Substitutions in a minibinder against a DjlA N-terminal domain protein

The surface this binder covers has three parts: a leucine-rich helix at the start of the target chain, a central loop with its flanking helices, and a partly acidic patch near the far end. The target is a co-chaperone DjlA N-terminal domain-containing protein from Gammaproteobacteria, possibly a single domain of it, and the binder is a helical protein of 94 residues.

Target sequence: MGLLERLRHAIDPDPDEQRDPEAGKRIAAAVLLLEMAHADHQHAPEEYAEIRRQLKAYFGLDDDETEELLDAARPEAQEAVSLYRFLKTLNDGLDPTEKRQVLEMLWRVAYADRHLDAQEEHLLREMAELLYLPHSEFIRAKLTVTGE

Starting binder: SGRELETIRQVKELIDYYEYKNAFDLKVVTQWVLEQILKERLATFAVVRFVISEMKKVLKREFRGDPRFDIYFQNLGLMKEKAERLVERQLREQ

A model of the two together, with the target as the first chain:
Amino acid sequence: MGLLERLRHAIDPDPDEQRDPEAGKRIAAAVLLLEMAHADHQHAPEEYAEIRRQLKAYFGLDDDETEELLDAARPEAQEAVSLYRFLKTLNDGLDPTEKRQVLEMLWRVAYADRHLDAQEEHLLREMAELLYLPHSEFIRAKLTVTGE
Amino acid sequence: SGRELETIRQVKELIDYYEYKNAFDLKVVTQWVLEQILKERLATFAVVRFVISEMKKVLKREFRGDPRFDIYFQNLGLMKEKAERLVERQLREQ
Repeated sequence: MGLLERLRHAIDPDPDEQRDPEAGKRIAAAVLLLEMAHADHQHAPEEYAEIRRQLKAYFGLDDDETEELLDAARPEAQEAVSLYRFLKTLNDGLDPTEKRQVLEMLWRVAYADRHLDAQEEHLLREMAELLYLPHSEFIRAKLTVTGE
Repeated sequence: SGRELETIRQVKELIDYYEYKNAFDLKVVTQWVLEQILKERLATFAVVRFVISEMKKVLKREFRGDPRFDIYFQNLGLMKEKAERLVERQLREQ
């Protein structure tokens, strides 16, 4: 199998070879949350505790399942050249209500220490745009999480 | 090198003949191309730059009217930078 054929397969896999779509959505959400925590370059314990809390609440996971998810997501986040394939997974698999919930999860992680820096806010705004959420939903999520 | 030139030829064929649904799809395809050539240890600085240069041409030619054009164009540059760092890491590991 030549490189061109392998590239086409990676972009558009056969239906029989597709992974569990629900697992793919969980990994994509976890990658976005990890990237949010990395945005300030401090790796604050409060943000990682919030990531666990959000994944448990949103996906109904126990502690072991949450750590298993994060262990799968970390190398994905580290090796990816961008977030676009994860955003595609969420855009294809989530309805607008579910996308709003993901945006709120991202806000709660970014605001975990009750402080939001400019890089985190910029990333949140960009993610909302790439999830095709209108600006009003970005503002609504901010107010829901921060009260402001 | 001959391996490098063959990689460029095959990637160019994909880029030229792929039917992009929209500008977001172009970005996803770019990511998959870069990640696949990295995975196969076929990525060089020249190959990465070639992929990004060609994808910028497609974005300008086909999707200039997209309301998120500037975000997508800027993010191709960021993707180039990240891919180049991954190439550098692979060279150090040899």

All structures and binding outcomes here are computed, and none has been checked by experiment. Each mutant is made from the parent, meaning the best binder so far, and is compared with it.

What does R68→W + Y72→I do to the starting binder?

Prediction: Binding is far weaker, and the mutant cannot be placed reliably on the target. In the parent, loop residue R68 hydrogen-bonds to the backbone of target E129 and rests against target Y132, while Y72 in helix 4 lies against target Y84 and L130. Bulky tryptophan may fit poorly, or isoleucine may fail to fill the space of an aromatic ring, but the two effects cannot be separated.

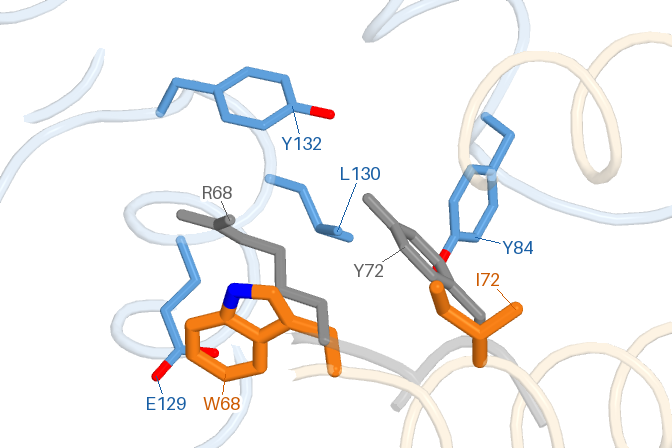
R68→W + Y72→I laid onto the parent's pose, with old side chains gray, new ones orange, and target Y84, E129, L130 and Y132 blue. In every panel, a dashed line is a polar contact in that particular model; the text counts only contacts that most of the models share.

How does L34→S + Q36→Y, in helix 2, compare with the parent?

Prediction: The pair is expected to reduce affinity sharply. The parent's L34 meets target V81 and its Q36 meets target L7, whereas the mutant has no dependable bound structure. Small, polar serine could leave the valine poorly covered, and tyrosine could crowd the target's first helix. Either or both may be responsible.

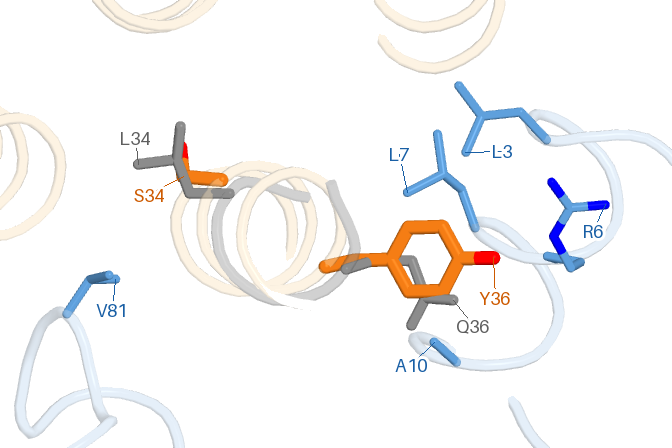
L34→S + Q36→Y laid onto the parent's pose, with target L3, R6, L7, A10 and V81.

What follows from L86→Y in helix 4?

Prediction: Modelled binding is much weaker, so the starting binder remains the parent. Its L86 only grazes target E79 and V81, and with tyrosine no trustworthy arrangement of the complex emerges. Since there is little contact to lose, a plausible cause is that the larger ring lacks room, either beside the target or within the binder.

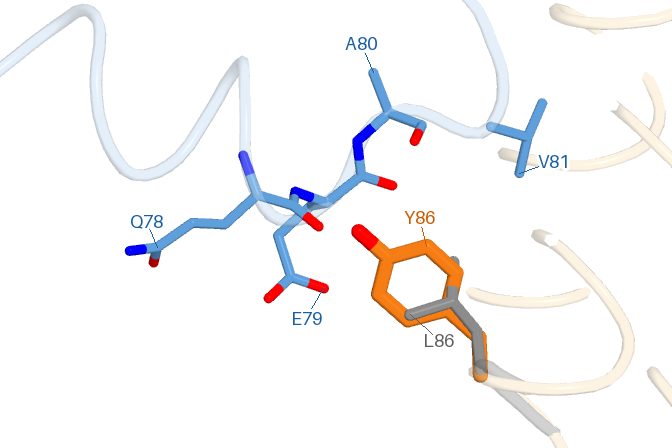
L86→Y laid onto the parent's pose, beside target Q78, E79, A80 and V81.

What is the effect of K27→N in helix 2?

Prediction: This substitution is expected to enhance affinity, and the mutant becomes the parent. Both side chains lie against target Y84. Elsewhere, binder V33 gains contact with target L7, while binder N75 loses its hydrogen bonds to target Y84 and E126. A shorter, uncharged side chain may sit more easily beside the ring, but these mixed changes do not clearly explain the gain.

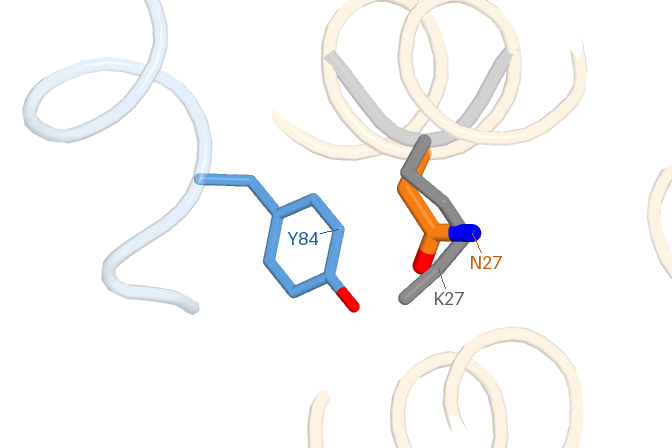
K27→N next to target Y84.

With N27 in place, how does Y17→T + W32→I fare?

Prediction: Computed binding is stronger, and both substitutions are carried forward. In helix 1, Y17 has no lasting target contact, whereas T17 hydrogen-bonds to target R8, which binder L14 now also touches. In helix 2, W32 lies against target I11 and R85, while I32 meets target A10 and I11. The new hydrogen bond may help, as may matching an aliphatic side chain to a nonpolar patch, but neither substitution is tested alone.

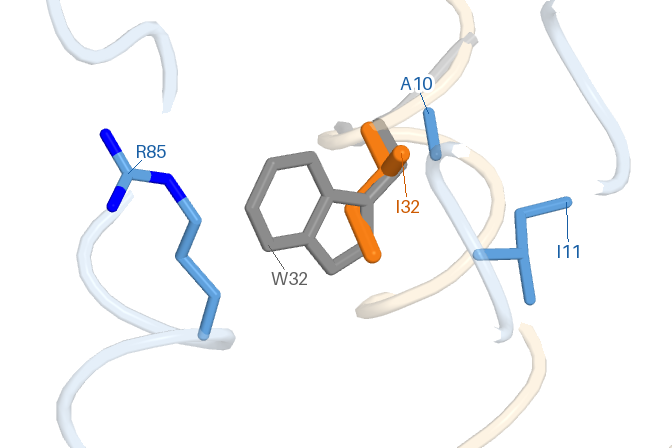
W32→I with target A10, I11 and R85.

What happens with Q10→E + V33→I?

Prediction: Expected affinity is about the same, and the parent stays. Like glutamine, E10 in helix 1 touches target L3 and hydrogen-bonds to the backbone of target L4, presumably because either side chain offers an accepting oxygen. In helix 2, V33 sits against target L7, which I33 only brushes despite its extra carbon.

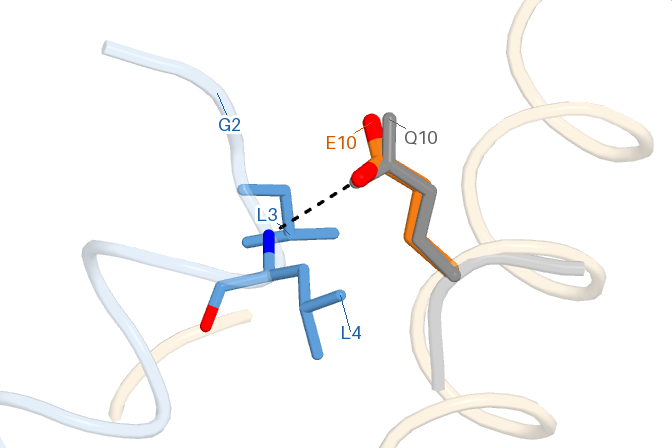
Q10→E beside target G2, L3 and L4.

Does I37→L in helix 2 alter binding?

Prediction: Modelled binding hardly moves, so the substitution is not kept. I37 skims target L7, whereas L37 settles against target L3. Binder Q36 gains contact with target A10, but binder V33 loses target L7, which looks like an even exchange of packing.

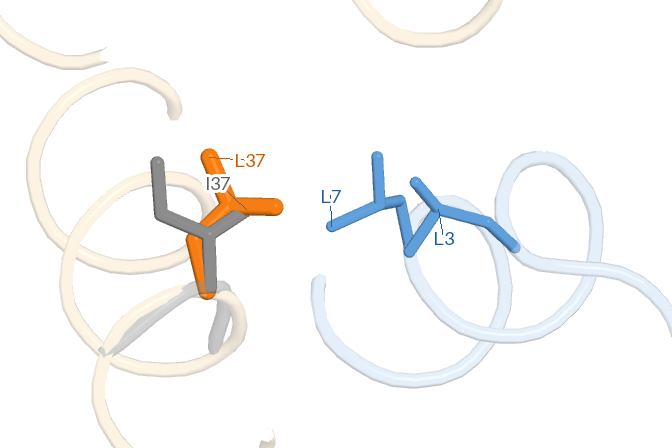
I37→L with target L3 and L7.

What does Q74→R in helix 4 do?

Prediction: No real change in affinity is expected, and the parent is retained. Q74 has no persistent partner on the target, while R74 forms a salt bridge with target E126. The charges match, but the cost of shedding water and restraining a flexible side chain may cancel the benefit.

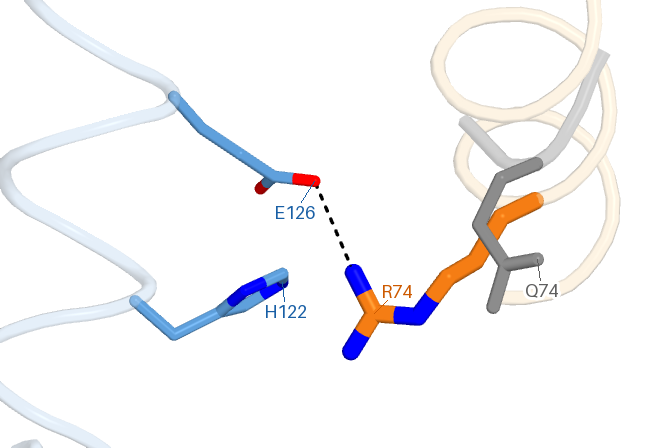
Q74→R near target H122 and E126.

How does helix 4 respond to Y72→F + N75→F?

Prediction: Computed binding stays level, and neither substitution is adopted. In the parent both residues touch target Y84, with hydrogen bonds from Y72 to target Y132 and from N75 to target S82. The phenylalanines give up those bonds, and both lie against target Y84 and L130. Nearby contacts shift too: target R85, for example, gains binder I32 and loses binder V28. Added nonpolar contact may roughly repay the lost hydrogen bonds.

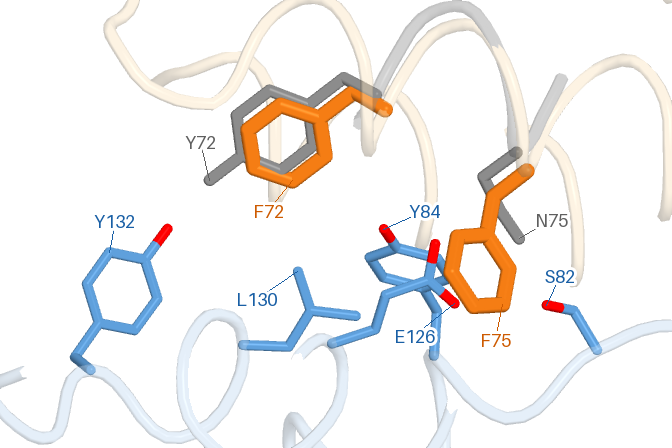
Y72→F + N75→F among target S82, Y84, E126, L130 and Y132.

What comes of R68→F in the binder's loop?

Prediction: Affinity is expected to match the parent's, and R68 stays. Arginine makes a backbone hydrogen bond and a salt bridge with target E129 and touches target Y132, while phenylalanine simply leans on target E129. Binder Y72 gains target L130, and binder L14 loses target R8. Arginine's polar bonds thus appear dispensable, suggesting that their loss alone does not explain R68→W + Y72→I, although that mutant has a different parent.

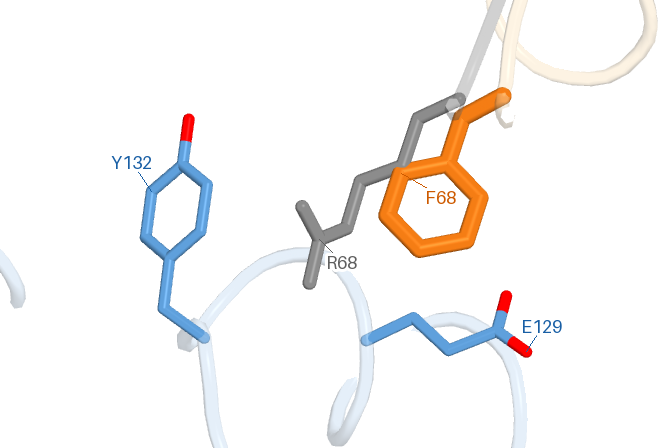
R68→F beside target E129 and Y132.

What is the result of I32→L in helix 2?

Prediction: Modelled binding is essentially unchanged, so I32 remains. Leucine keeps the contact with target I11 but not with target A10, and binder E35 adds packing against target R85. The two equally sized aliphatic side chains seem to serve about equally well.

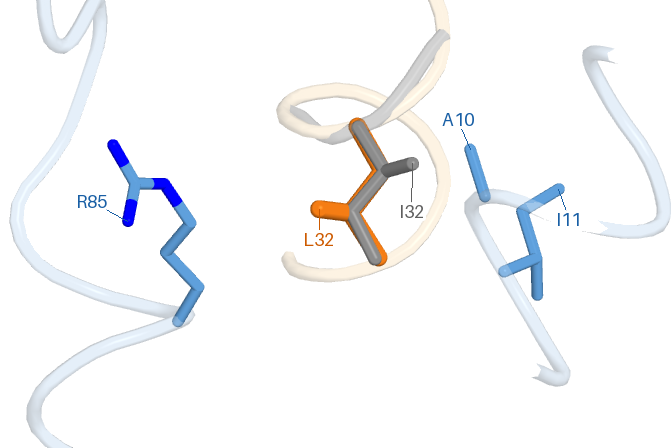
I32→L with target A10, I11 and R85.

How do I37→L + Q74→R behave together?

Prediction: The combination leaves expected affinity about where it is and is set aside. L37 again trades a glancing contact with target L7 for packing against target L3, with the same shifts at binder Q36 and V33. R74 now only brushes target H122 and E126, which suggests that its earlier salt bridge is easily lost.

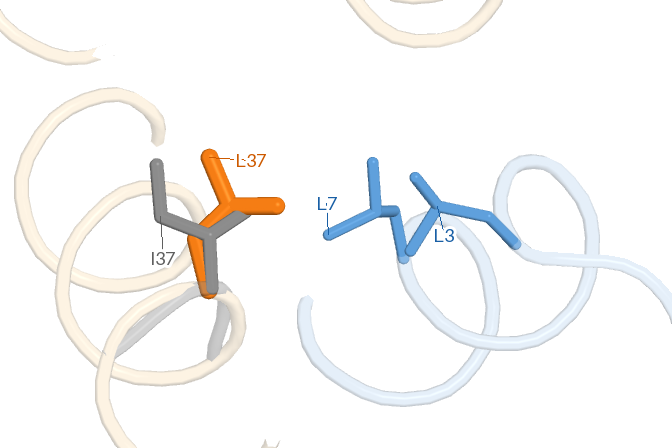
I37→L, from the paired mutant, with target L3 and L7.

What does Q10→E + F73→Y do?

Prediction: Computed binding is similar, and the parent stands. E10 again preserves glutamine's contacts with target L3 and the backbone of target L4. Position 73 in helix 4 makes no sustained target contact with either ring, so the added hydroxyl probably has no partner there.

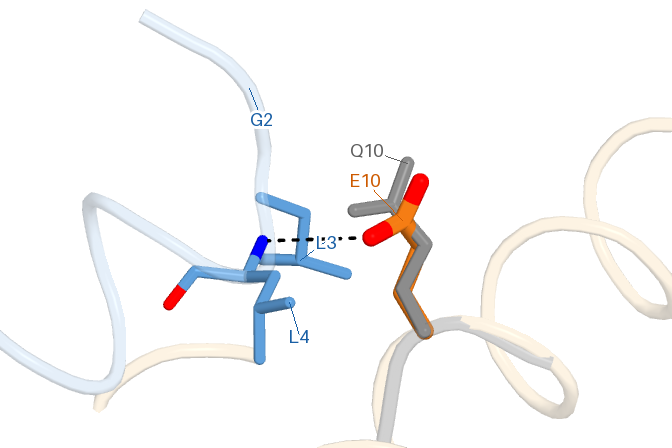
Q10→E with target G2, L3 and L4.

Where does R68→K + L86→V stand against the parent?

Prediction: The two are about equal in modelled affinity, and the pair is not carried forward. K68 keeps the backbone hydrogen bond to target E129 and rests against that residue, but lacks arginine's salt bridge and its contact with target Y132. V86 loses leucine's light touch on target Q78, E79 and V81, and the salt bridge from binder R89 to target E79 disappears. Tolerance of valine fits the idea that tyrosine's trouble at position 86 is bulk.

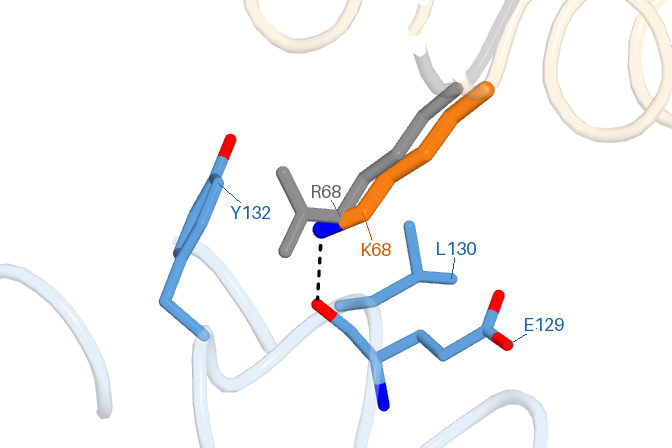
R68→K near target E129, L130 and Y132.

What happens with V29→W in helix 2?

Prediction: Expected binding shows little difference, and V29 is kept. Both side chains contact target I11. Binder D25 gains a salt bridge with target K88 and binder L86 settles against target E79, but binder T17 loses its hydrogen bond to target R8 and binder V33 leaves target L7. The large ring seems to redistribute contacts without net benefit.

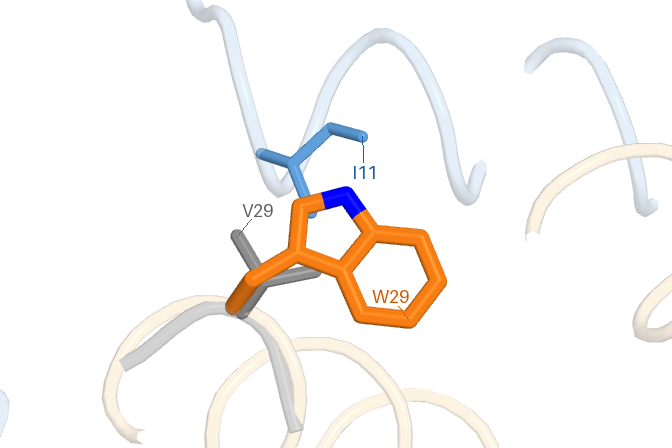
V29→W next to target I11.

The best design overall carries Y17→T + K27→N + W32→I. Its interface is modelled with confidence, and its predicted binding is far stronger than that of the starting binder.

Best binder: SGRELETIRQVKELIDTYEYKNAFDLNVVTQIVLEQILKERLATFAVVRFVISEMKKVLKREFRGDPRFDIYFQNLGLMKEKAERLVERQLREQ

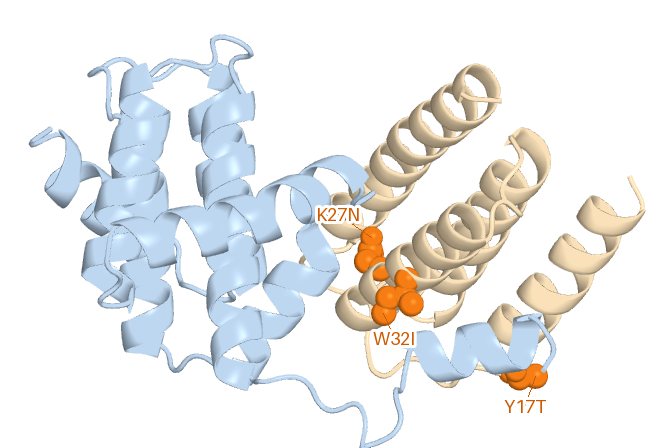
The whole complex, with the target pale blue, the binder pale orange, and the side chains from Y17→T + K27→N + W32→I as orange spheres.

Along the target's first helix, the predictions favor nonpolar cover edged with polar bonds. Binder L14, V29, I32, V33 and L42 together cover target L3, L4, L7, A10 and I11. Around them, glutamine or glutamate at binder position 10 bonds to the target backbone, binder T17 to target R8, and binder E40 to target R6. Threonine at 17 is favored jointly with isoleucine or leucine at 32.

At the central site, binder F24, N27, V28 and Y72 surround target Y84, with asparagine preferred over lysine at 27. Binder L34 and M79 supply hydrophobic contact with target V81, while the polar side chains of binder Q31, E35 and K82 bond to the target backbone. Many of these positions are never varied, so their importance is inferred from the modelled contacts alone.

The salt bridges at binder positions 68, 74 and 89 appear to matter little. The predictions favor a modest aliphatic side chain at 86 and argue against tyrosine there. They also disfavor R68→W + Y72→I and L34→S + Q36→Y, so the cautious choice keeps an aromatic ring at 72, leucine at 34 and glutamine at 36, and avoids tryptophan at 68.